# Antibody swaps against a Bacillaceae group-specific protein

The target is a group-specific protein from Bacillaceae, possibly a single domain of it. The binder, an antibody Fv, meets a largely helical site mixing hydrophobic and charged side chains.

Target sequence: MFDVETLIAIRRRADELSYQCMNRKLANDPQELKMALDNICRALGTFAEVEIHRIRNENIAYDPQSYIKGRLAFAYKAMKTVPRDDSHTA

Starting Fv: VH: EVQLQQSGAELVRPGALVKLSCKASGFTFTSYHMHWVKQRPEQGLEWIGRINPRNGNTIYDPKFQGKASITADTSSNTAYLQLSSLTSEDTAVYYCARDLGEFETQFLGYWGQGTSVTVSS VL: DIQMTQSPASLSVSVGETVTITCRASENIGFFLAWYQQKQGKSPQLLVYAADDLADGVPSRFSGSGSGTQYSLKINSLQSEDFGNYYCQHGLGKNLLTFGGGTKLEIK

Backbone model:
Amino acid sequence: MFDVETLIAIRRRADELSYQCMNRKLANDPQELKMALDNICRALGTFAEVEIHRIRNENIAYDPQSYIKGRLAFAYKAMKTVPRDDSHTA
Amino acid sequence: EVQLQQSGAELVRPGALVKLSCKASGFTFTSYHMHWVKQRPEQGLEWIGRINPRNGNTIYDPKFQGKASITADTSSNTAYLQLSSLTSEDTAVYYCARDLGEFETQFLGYWGQGTSVTVSS
Amino acid sequence: DIQMTQSPASLSVSVGETVTITCRASENIGFFLAWYQQKQGKSPQLLVYAADDLADGVPSRFSGSGSGTQYSLKINSLQSEDFGNYYCQHGLGKNLLTFGGGTKLEIK
Repeated sequence: MFDVETLIAIRRRADELSYQCMNRKLANDPQELKMALDNICRALGTFAEVEIHRIRNENIAYDPQSYIKGRLAFAYKAMKTVPRDDSHTA
Repeated sequence: EVQLQQSGAELVRPGALVKLSCKASGFTFTSYHMHWVKQRPEQGLEWIGRINPRNGNTIYDPKFQGKASITADTSSNTAYLQLSSLTSEDTAVYYCARDLGEFETQFLGYWGQGTSVTVSS
Repeated sequence: DIQMTQSPASLSVSVGETVTITCRASENIGFFLAWYQQKQGKSPQLLVYAADDLADGVPSRFSGSGSGTQYSLKINSLQSEDFGNYYCQHGLGKNLLTFGGGTKLEIK
């Protein structure tokens, strides 16, 4: 199902995306950001689905780790960032 | 330096069972998924399934459920495809392939040379 | 299940021409699309992954494009070694991989 090494990698990618969004200048048009958000929401929904099945003692018919990783890869590909421009006039 | 060396050609009778091997080298075997792909003569590519060697987890295309069994041996860095109850429809070349790893696990970056299986009565 | 429709089924073209092969998905698959080349008597080789990322060692005359449901592989200035079969592939839904039907590229 889930393994710890993969979950650590997923957490690190999510942290990186969050940092980029909050601390770097975005260069995306709105449609690209919508694509990134959609992929992130689908990854989050899959975590919830896995937990629902775990609580209900039910199996999942697919590999949720691979699905979540794929969604985060495409959110990452859709995101475009540049360093903050605090040295522009320096 | 990534290499996937597949076992030799097989000539088998209908109803028999065959086990194909794919020996990996040049990478950490447990860090990548191993896939199997079927190609009948003069036909396209059909994905059979894949295994995660780290935990043995497998996923199959529904068409191959009950036909194919994918296993991996981490001590020999070898993936296996077992095909049961063979018929003429199983006559094909079978490829093993490795994914790109990390977050790119559904793209097949490296392929073995293929193993020909001929089912003949 | 996501269906992939690849076109054309075959092409006969001359060296130096530009070729475009298309793959259409039954629903939005985002960046979950790859292109493979299979030369006569050889194993498939990855050309493009994530819709438009060129695999290592692939000549720059190859390019991928598209998003949503429509994807293309373009080969500029076709070379004699480019003939063979081309396949698109997606792997989004339920982690199953599906190949398109293929395009046979013949040199005229």

All structures and outcomes here come from computation, not from measured binding. Numbering runs sequentially along each chain rather than following an antibody scheme. Binder residues carry a heavy-chain or light-chain label, and unlabelled residues are the target's.

## Heavy-chain F to L at position 107; light-chain F to Y at position 31

In the starting design, heavy-chain F107 (CDR-H3) rests on F74, and light-chain F31 (CDR-L1) on M35, F74, K77 and A78. Benchmarked against that design, the variant ranks higher for predicted binding and becomes the running best.

The leucine only grazes F74, while the tyrosine keeps M35 and F74 and hydrogen-bonds to N39. Heavy-chain E104 and T105 also gain contacts, so the benefit may be partly indirect.

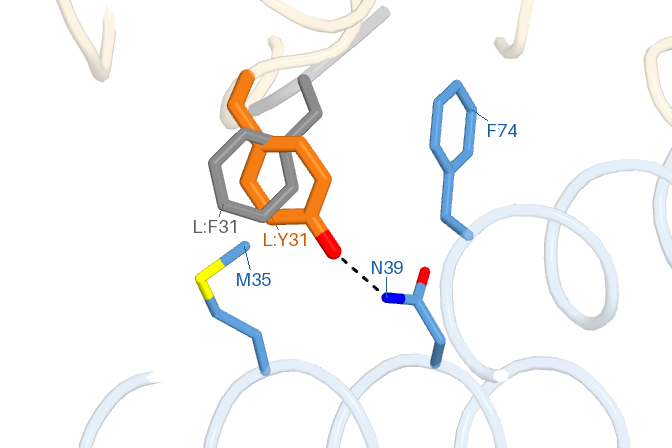
Light-chain F to Y at position 31 near M35, N39 and F74, with the old side chain gray, the new orange and the target blue. In every panel, a dashed line is a polar contact in that particular model; the text follows the consensus of the predictions, so the two can differ.

## Heavy-chain F to W at position 103 and E to Y at position 104

Heavy-chain F103 sits among A9, I10, R13, K69, L72 and A73, and heavy-chain E104 touches A73. The likely effect of these swaps is that binding gets much weaker.

The tyrosine adds F74, but the tryptophan loses L72. Its larger ring may fit poorly between the helices.

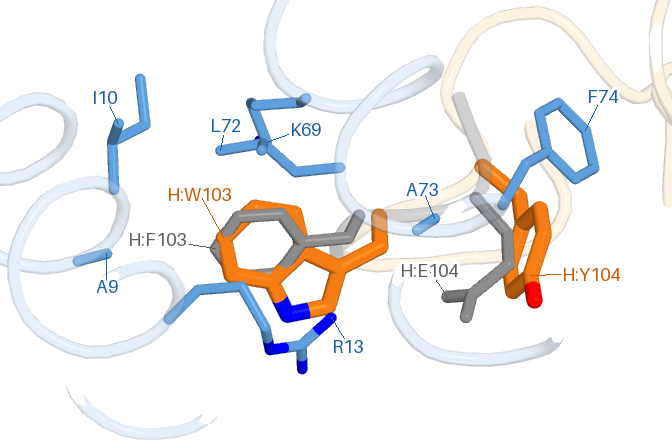
The heavy-chain 103 and 104 swaps near I10, L72, A73 and F74.

## Heavy-chain R to K at position 50; light-chain Y to K at position 49

Heavy-chain R50 (CDR-H2) forms a salt bridge with D63, and light-chain Y49, in the framework, leans on K77. Relative to the running best, the swaps weaken the predicted association.

The heavy-chain lysine keeps the bridge and hydrogen-bonds to S66. The light-chain lysine loses K77, plausibly through repulsion between like charges.

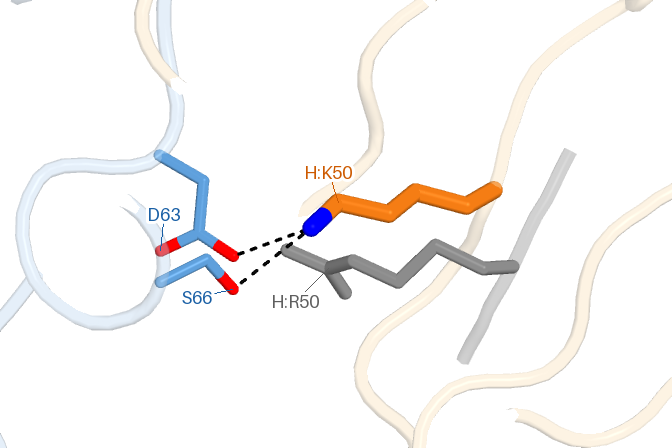
Heavy-chain R to K at position 50, with D63 and S66.

## Heavy-chain E to K at position 102 and F to Y at position 103

Heavy-chain E102 makes a backbone hydrogen bond to K69, next to heavy-chain F103 in its pocket. Benchmarked against the running best, the variant ranks far lower for predicted binding.

No reliable pose emerges. A positive charge near R13 and K69, or a hydroxyl in a largely hydrophobic pocket, could be responsible.

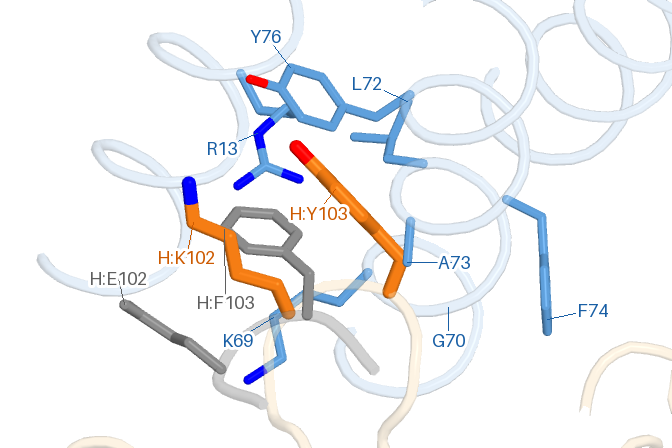
The heavy-chain 102 and 103 swaps overlaid on the earlier pose, near R13, K69 and L72.

## Heavy-chain N to K at position 52; light-chain Y to F at position 31, L to Y at position 92 and N to G at position 95

Heavy-chain N52 grazes D3 and Q65. Light-chain Y31 contacts M35, N39 and F74, light-chain L92 covers G70, R71 and F74, and light-chain N95 brushes Y62. The likely effect is that binding gets weaker.

The lysine bridges to D63 and the glycine still brushes Y62, but the phenylalanine keeps only M35 and the new tyrosine shifts to Y67. Lost packing around F74 may outweigh the added bridge.

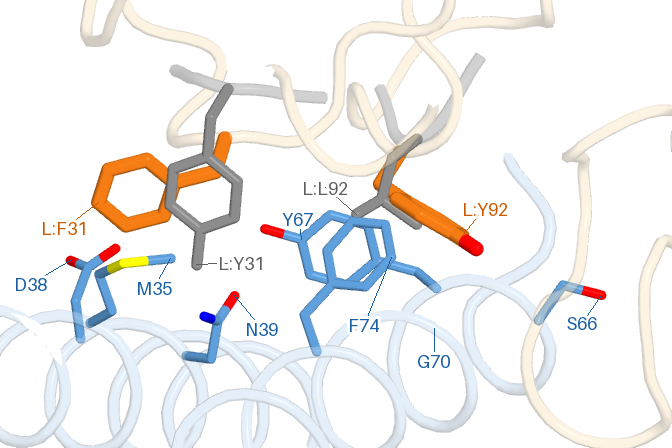
The light-chain 31 and 92 swaps near M35, Y67 and F74.

## Heavy-chain I to R at position 59 and T to S at position 105; light-chain A to V at position 50 and L to F at position 92

Heavy-chain I59 touches D63, while heavy-chain T105 hydrogen-bonds to S66 and rests on K69. Light-chain A50 and L92 both meet F74. Relative to the running best, these swaps greatly weaken the predicted association.

The binder cannot be placed with confidence. The larger light-chain residues may crowd F74.

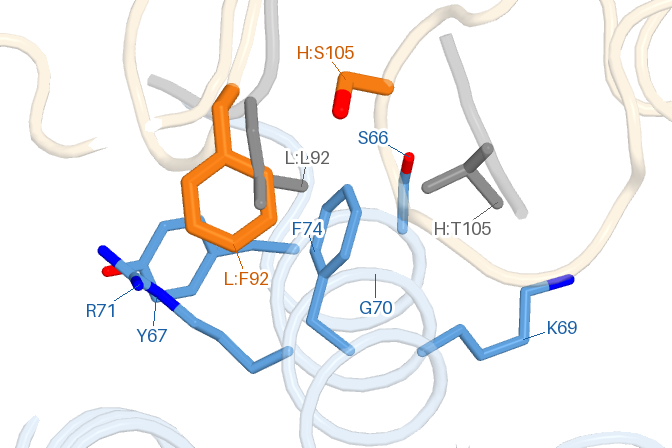
The light-chain 92 and heavy-chain 105 swaps overlaid on the earlier pose, near S66, K69 and F74.

## Heavy-chain I to L at position 59 and T to S at position 105; light-chain Y to F at position 31 and D to F at position 53

The original residues contact D63, S66 and K69 from the heavy chain. Light-chain Y31 hydrogen-bonds to N39, and light-chain D53 pairs with K77. Against the running best, the variant ranks far lower for predicted binding.

Its pose is uncertain. Removing the charge facing K77 is one plausible cost.

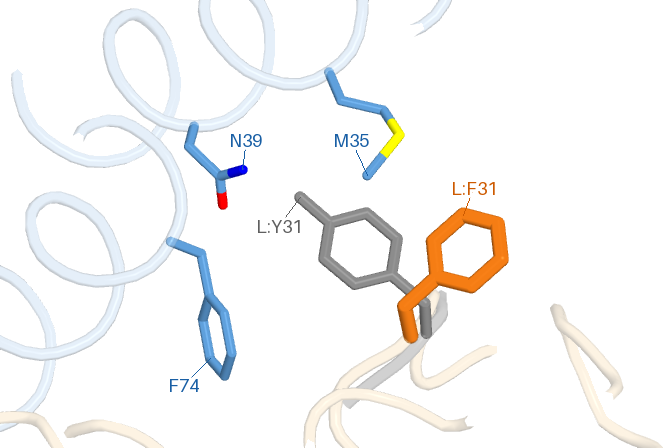
Light-chain Y to F at position 31 overlaid on the earlier pose, with M35, N39 and F74.

## Light-chain Y to K at position 31, Y to F at position 49, D to Y at position 53 and K to L at position 94

Light-chain Y31 lies against M35 and F74, and light-chain Y49 and D53 meet K77. Light-chain K94 bridges to E49 and lies along Y62 and Y67. The likely effect is that binding gets much weaker.

No dependable pose results, perhaps because neither the E49 nor the K77 partner keeps its charge.

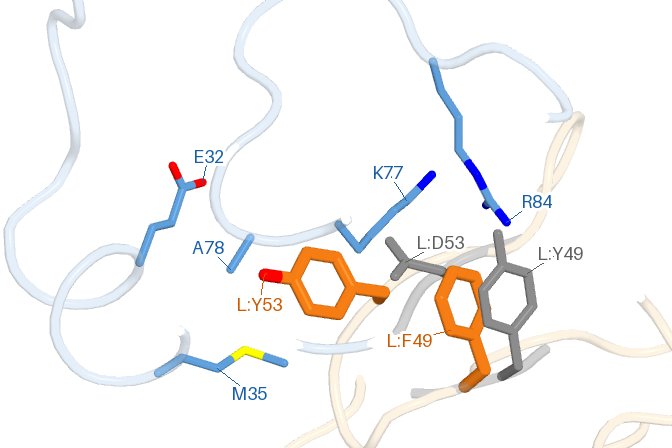
The light-chain 49 and 53 swaps near K77, A78 and R84.

## Heavy-chain F to Y at position 103; light-chain A to G at position 50, L to V at position 92 and N to D at position 95

Heavy-chain F103 fills its pocket, light-chain A50 and L92 touch F74, and light-chain N95 brushes Y62. Relative to the running best, the swaps sharply weaken the predicted association.

Placement is again unreliable. The pocket may reject the hydroxyl, and smaller side chains may leave F74 poorly covered.

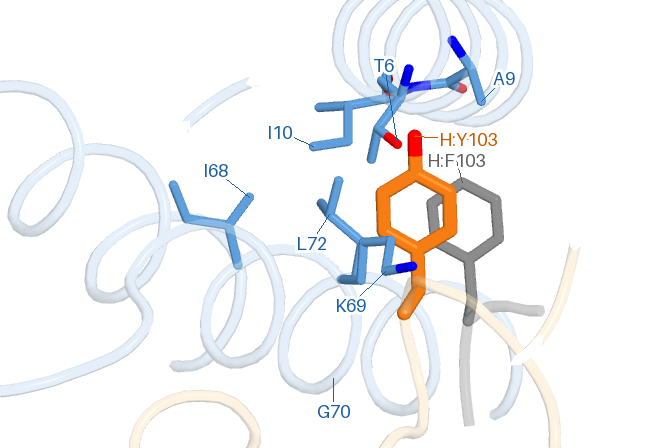
Heavy-chain F to Y at position 103 overlaid on the earlier pose, near A9, I10 and L72.

## Heavy-chain R to Y at position 50, E to Y at position 104, Q to N at position 106 and L to F at position 107

Heavy-chain R50 pairs with D63 and heavy-chain E104 touches A73, while heavy-chain Q106 and L107 skim S66 and F74 respectively. Benchmarked against the running best, the variant ranks higher for predicted binding and replaces it.

Heavy-chain Y50 packs against D63 and hydrogen-bonds to it, and the asparagine still skims S66. Heavy-chain Y104 covers A73 and F74, and the restored phenylalanine joins it on F74. This aromatic packing may outweigh lost hydrogen bonds, including the one to N39.

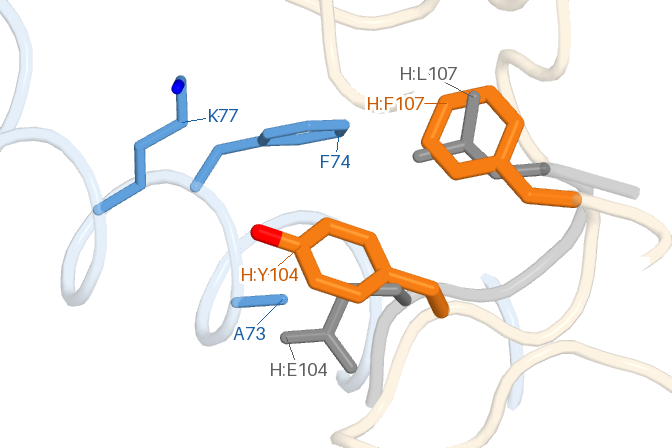
The heavy-chain 104 and 107 swaps near A73, F74 and K77.

## Heavy-chain Y to R at position 50 and Y to E at position 104

These tyrosines contact D63 and the A73–F74 patch respectively. The likely effect of reverting both is that binding gets much weaker.

The arginine regains its salt bridge, but the glutamate scarcely reaches A73. At least one tyrosine evidently matters, probably through ring packing.

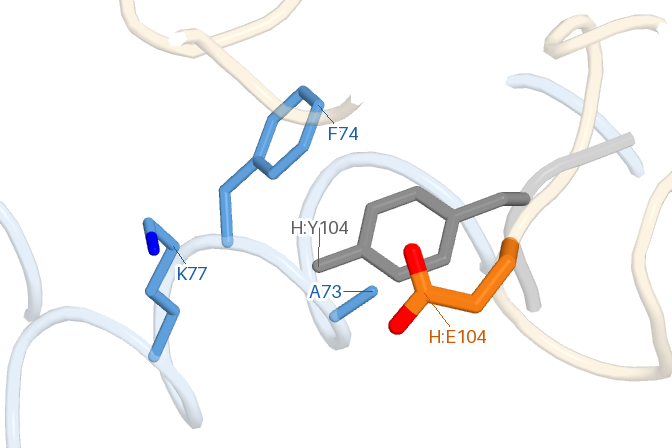
Heavy-chain Y to E at position 104, with A73, F74 and K77.

## Heavy-chain I to K at position 59 and F to W at position 103

Heavy-chain I59 rests on Y62 and D63, and heavy-chain F103 reaches I10 and L72 in its pocket. Relative to the running best, the pair greatly weakens the predicted association.

The lysine only skims A61 and Y62, the tryptophan loses I10 and L72, and heavy-chain Y50 lets go of D63. Both swaps may spoil a close fit.

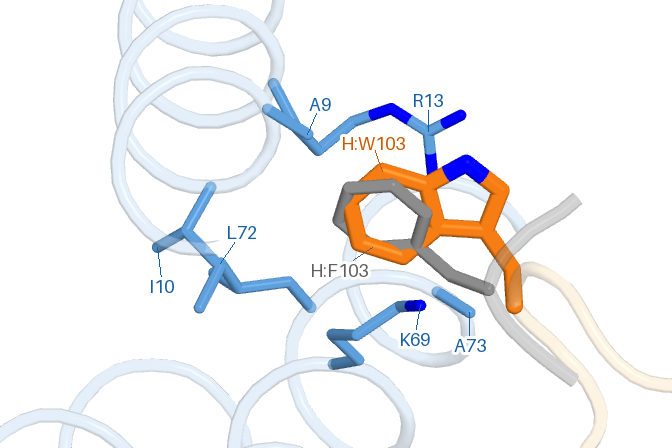
Heavy-chain F to W at position 103 near I10, R13 and L72.

## Heavy-chain Y to R at position 50, R to K at position 54 and Y to E at position 104; light-chain Y to F at position 31

The heavy-chain tyrosines hold D63, A73 and F74, and heavy-chain R54 touches D3 and bridges to E5. Light-chain Y31 now rests on M35, F74 and K77. Against the running best, the variant ranks far lower for predicted binding.

The arginine bridges to D63, the lysine to D3 and E5, and the phenylalanine keeps the old contacts. The glutamate loses F74, suggesting that added salt bridges cannot replace the packing.

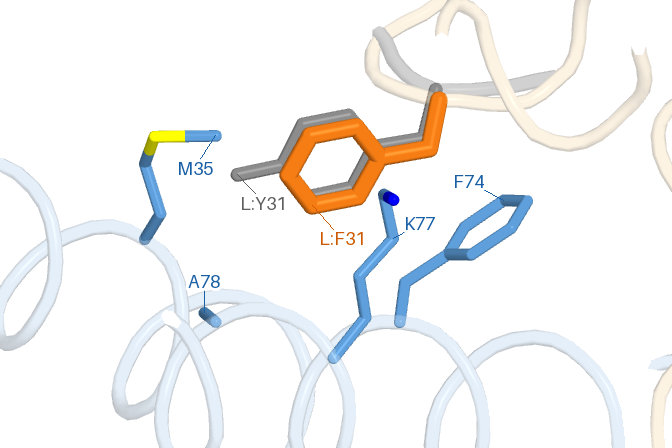
Light-chain Y to F at position 31, with M35, F74, K77 and A78.

## Heavy-chain Y to R at position 50; light-chain Y to F at position 31

Heavy-chain Y50 hydrogen-bonds to D63, and light-chain Y31 lies on M35, F74 and K77. The likely effect is that binding gets weaker.

The arginine bridges to D63 and the phenylalanine adds A78. The drop is milder than in the reversions that also remove heavy-chain Y104, which hints that this ring matters.

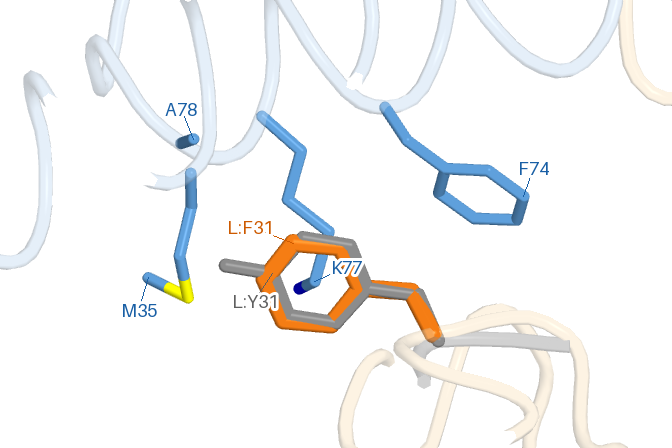
Light-chain Y to F at position 31 beside M35, F74, K77 and A78.

## Heavy-chain Y to R at position 50 and R to K at position 54; light-chain Y to F at position 31 and K to P at position 94

Heavy-chain Y50 and R54 engage D63 and E5, light-chain Y31 touches F74, and light-chain K94 pairs with E49. Relative to the running best, the swaps greatly weaken the predicted association.

The arginine and lysine form salt bridges, and the phenylalanine adds A78. Proline keeps Y62 and Y67 but loses E49, while CDR-H3 packing thins. The missing bridge or a stiffened CDR-L3 may deepen the drop.

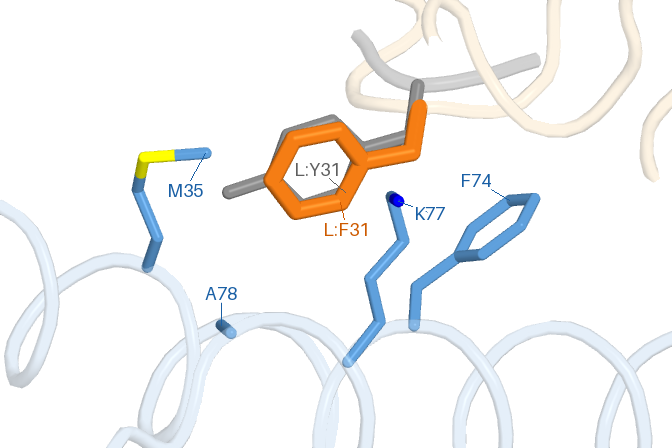
Light-chain Y to F at position 31 near M35, F74, K77 and A78.

## Heavy-chain L to M at position 108; light-chain Y to G at position 31

Heavy-chain L108 has no lasting target contact, whereas light-chain Y31 covers M35, F74 and K77. Benchmarked against the running best, the variant ranks higher for predicted binding and takes its place.

The methionine also stays clear of the target, and the glycine only grazes F74. The contacts do not explain the gain, but the ring appears dispensable here.

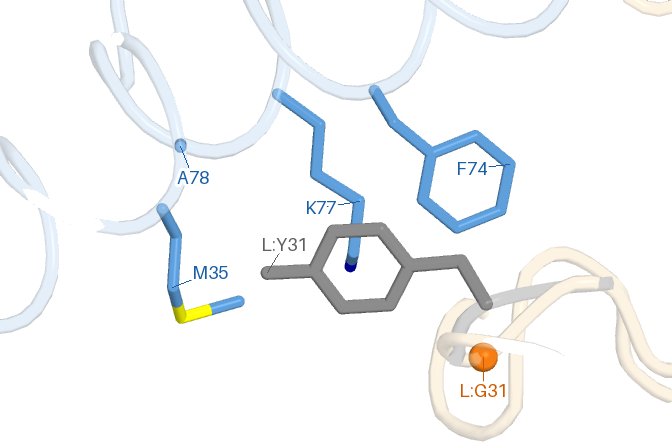
Light-chain Y to G at position 31, with M35, F74, K77 and A78.

## Heavy-chain R to K at position 54; light-chain G to V at position 91

Heavy-chain R54 touches D3 and pairs with E5, while light-chain G91 makes no consistent contact. The likely effect is that binding gets neither stronger nor weaker, so the running best stands.

The lysine keeps D3 and the E5 bridge, and the valine stays off the target. Either positive side chain seems adequate.

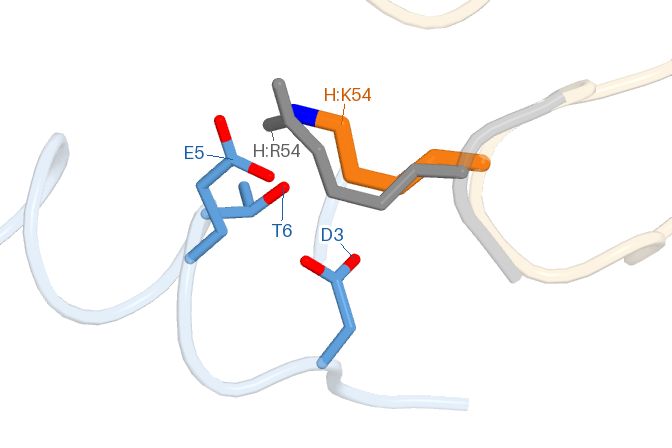
Heavy-chain R to K at position 54, with D3, E5 and T6.

## Heavy-chain Y to I at position 110; light-chain A to V at position 55

Heavy-chain Y110 rests on A90, and light-chain A55 has no stable contact. Relative to the running best, the swaps leave the predicted association about the same and are not kept.

Neither new residue holds the target, so the contact with terminal A90 probably matters little.

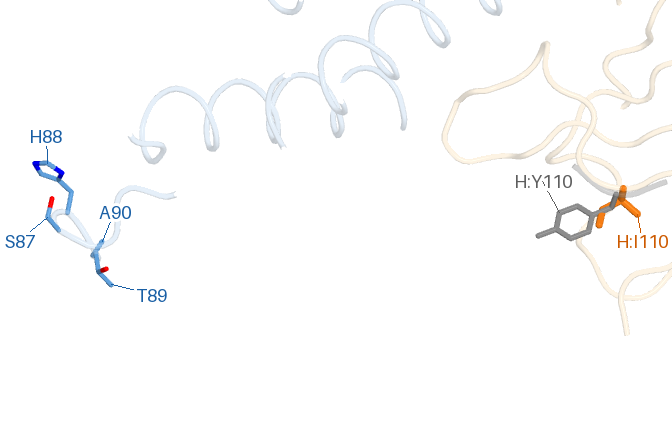
Heavy-chain Y to I at position 110 near T89 and A90.

## The resulting design

The overall best differs from the start by heavy-chain Y50, Y104, N106 and M108 and light-chain G31. Its modelled interface is confident, and it ranks far above the start for predicted binding.

Final Fv: VH: EVQLQQSGAELVRPGALVKLSCKASGFTFTSYHMHWVKQRPEQGLEWIGYINPRNGNTIYDPKFQGKASITADTSSNTAYLQLSSLTSEDTAVYYCARDLGEFYTNFMGYWGQGTSVTVSS VL: DIQMTQSPASLSVSVGETVTITCRASENIGGFLAWYQQKQGKSPQLLVYAADDLADGVPSRFSGSGSGTQYSLKINSLQSEDFGNYYCQHGLGKNLLTFGGGTKLEIK

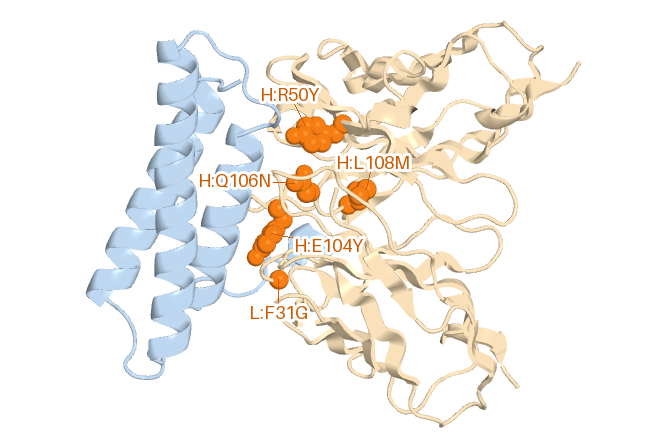
The final complex, with the target pale blue, the binder pale orange and changed side chains as orange spheres.

## What this target wants

Every design combines swaps, so preferences at single positions remain inferences. The predictions favor an aromatic CDR-H3, with heavy-chain F103 in the pocket around I10 and L72, heavy-chain Y104 over A73 and F74, and heavy-chain F107 and light-chain F32 also on F74. At D63 they favor neutral heavy-chain Y50 over arginine, backed by heavy-chain I59. Heavy-chain T105 supplies a hydroxyl to S66.

Complementary charges surround this core. Heavy-chain 54, as R or K, meets E5, and light-chain K94 meets E49. Heavy-chain E102 pairs with R13, light-chain D52 and D53 with K77, and light-chain D56 with R84.

The predictions disfavor designs that put W or Y at heavy-chain 103, return glutamate to heavy-chain 104, replace light-chain L92, or remove the charge at light-chain 53 or 94. Light-chain 31 and heavy-chain 110 appear not to need a ring.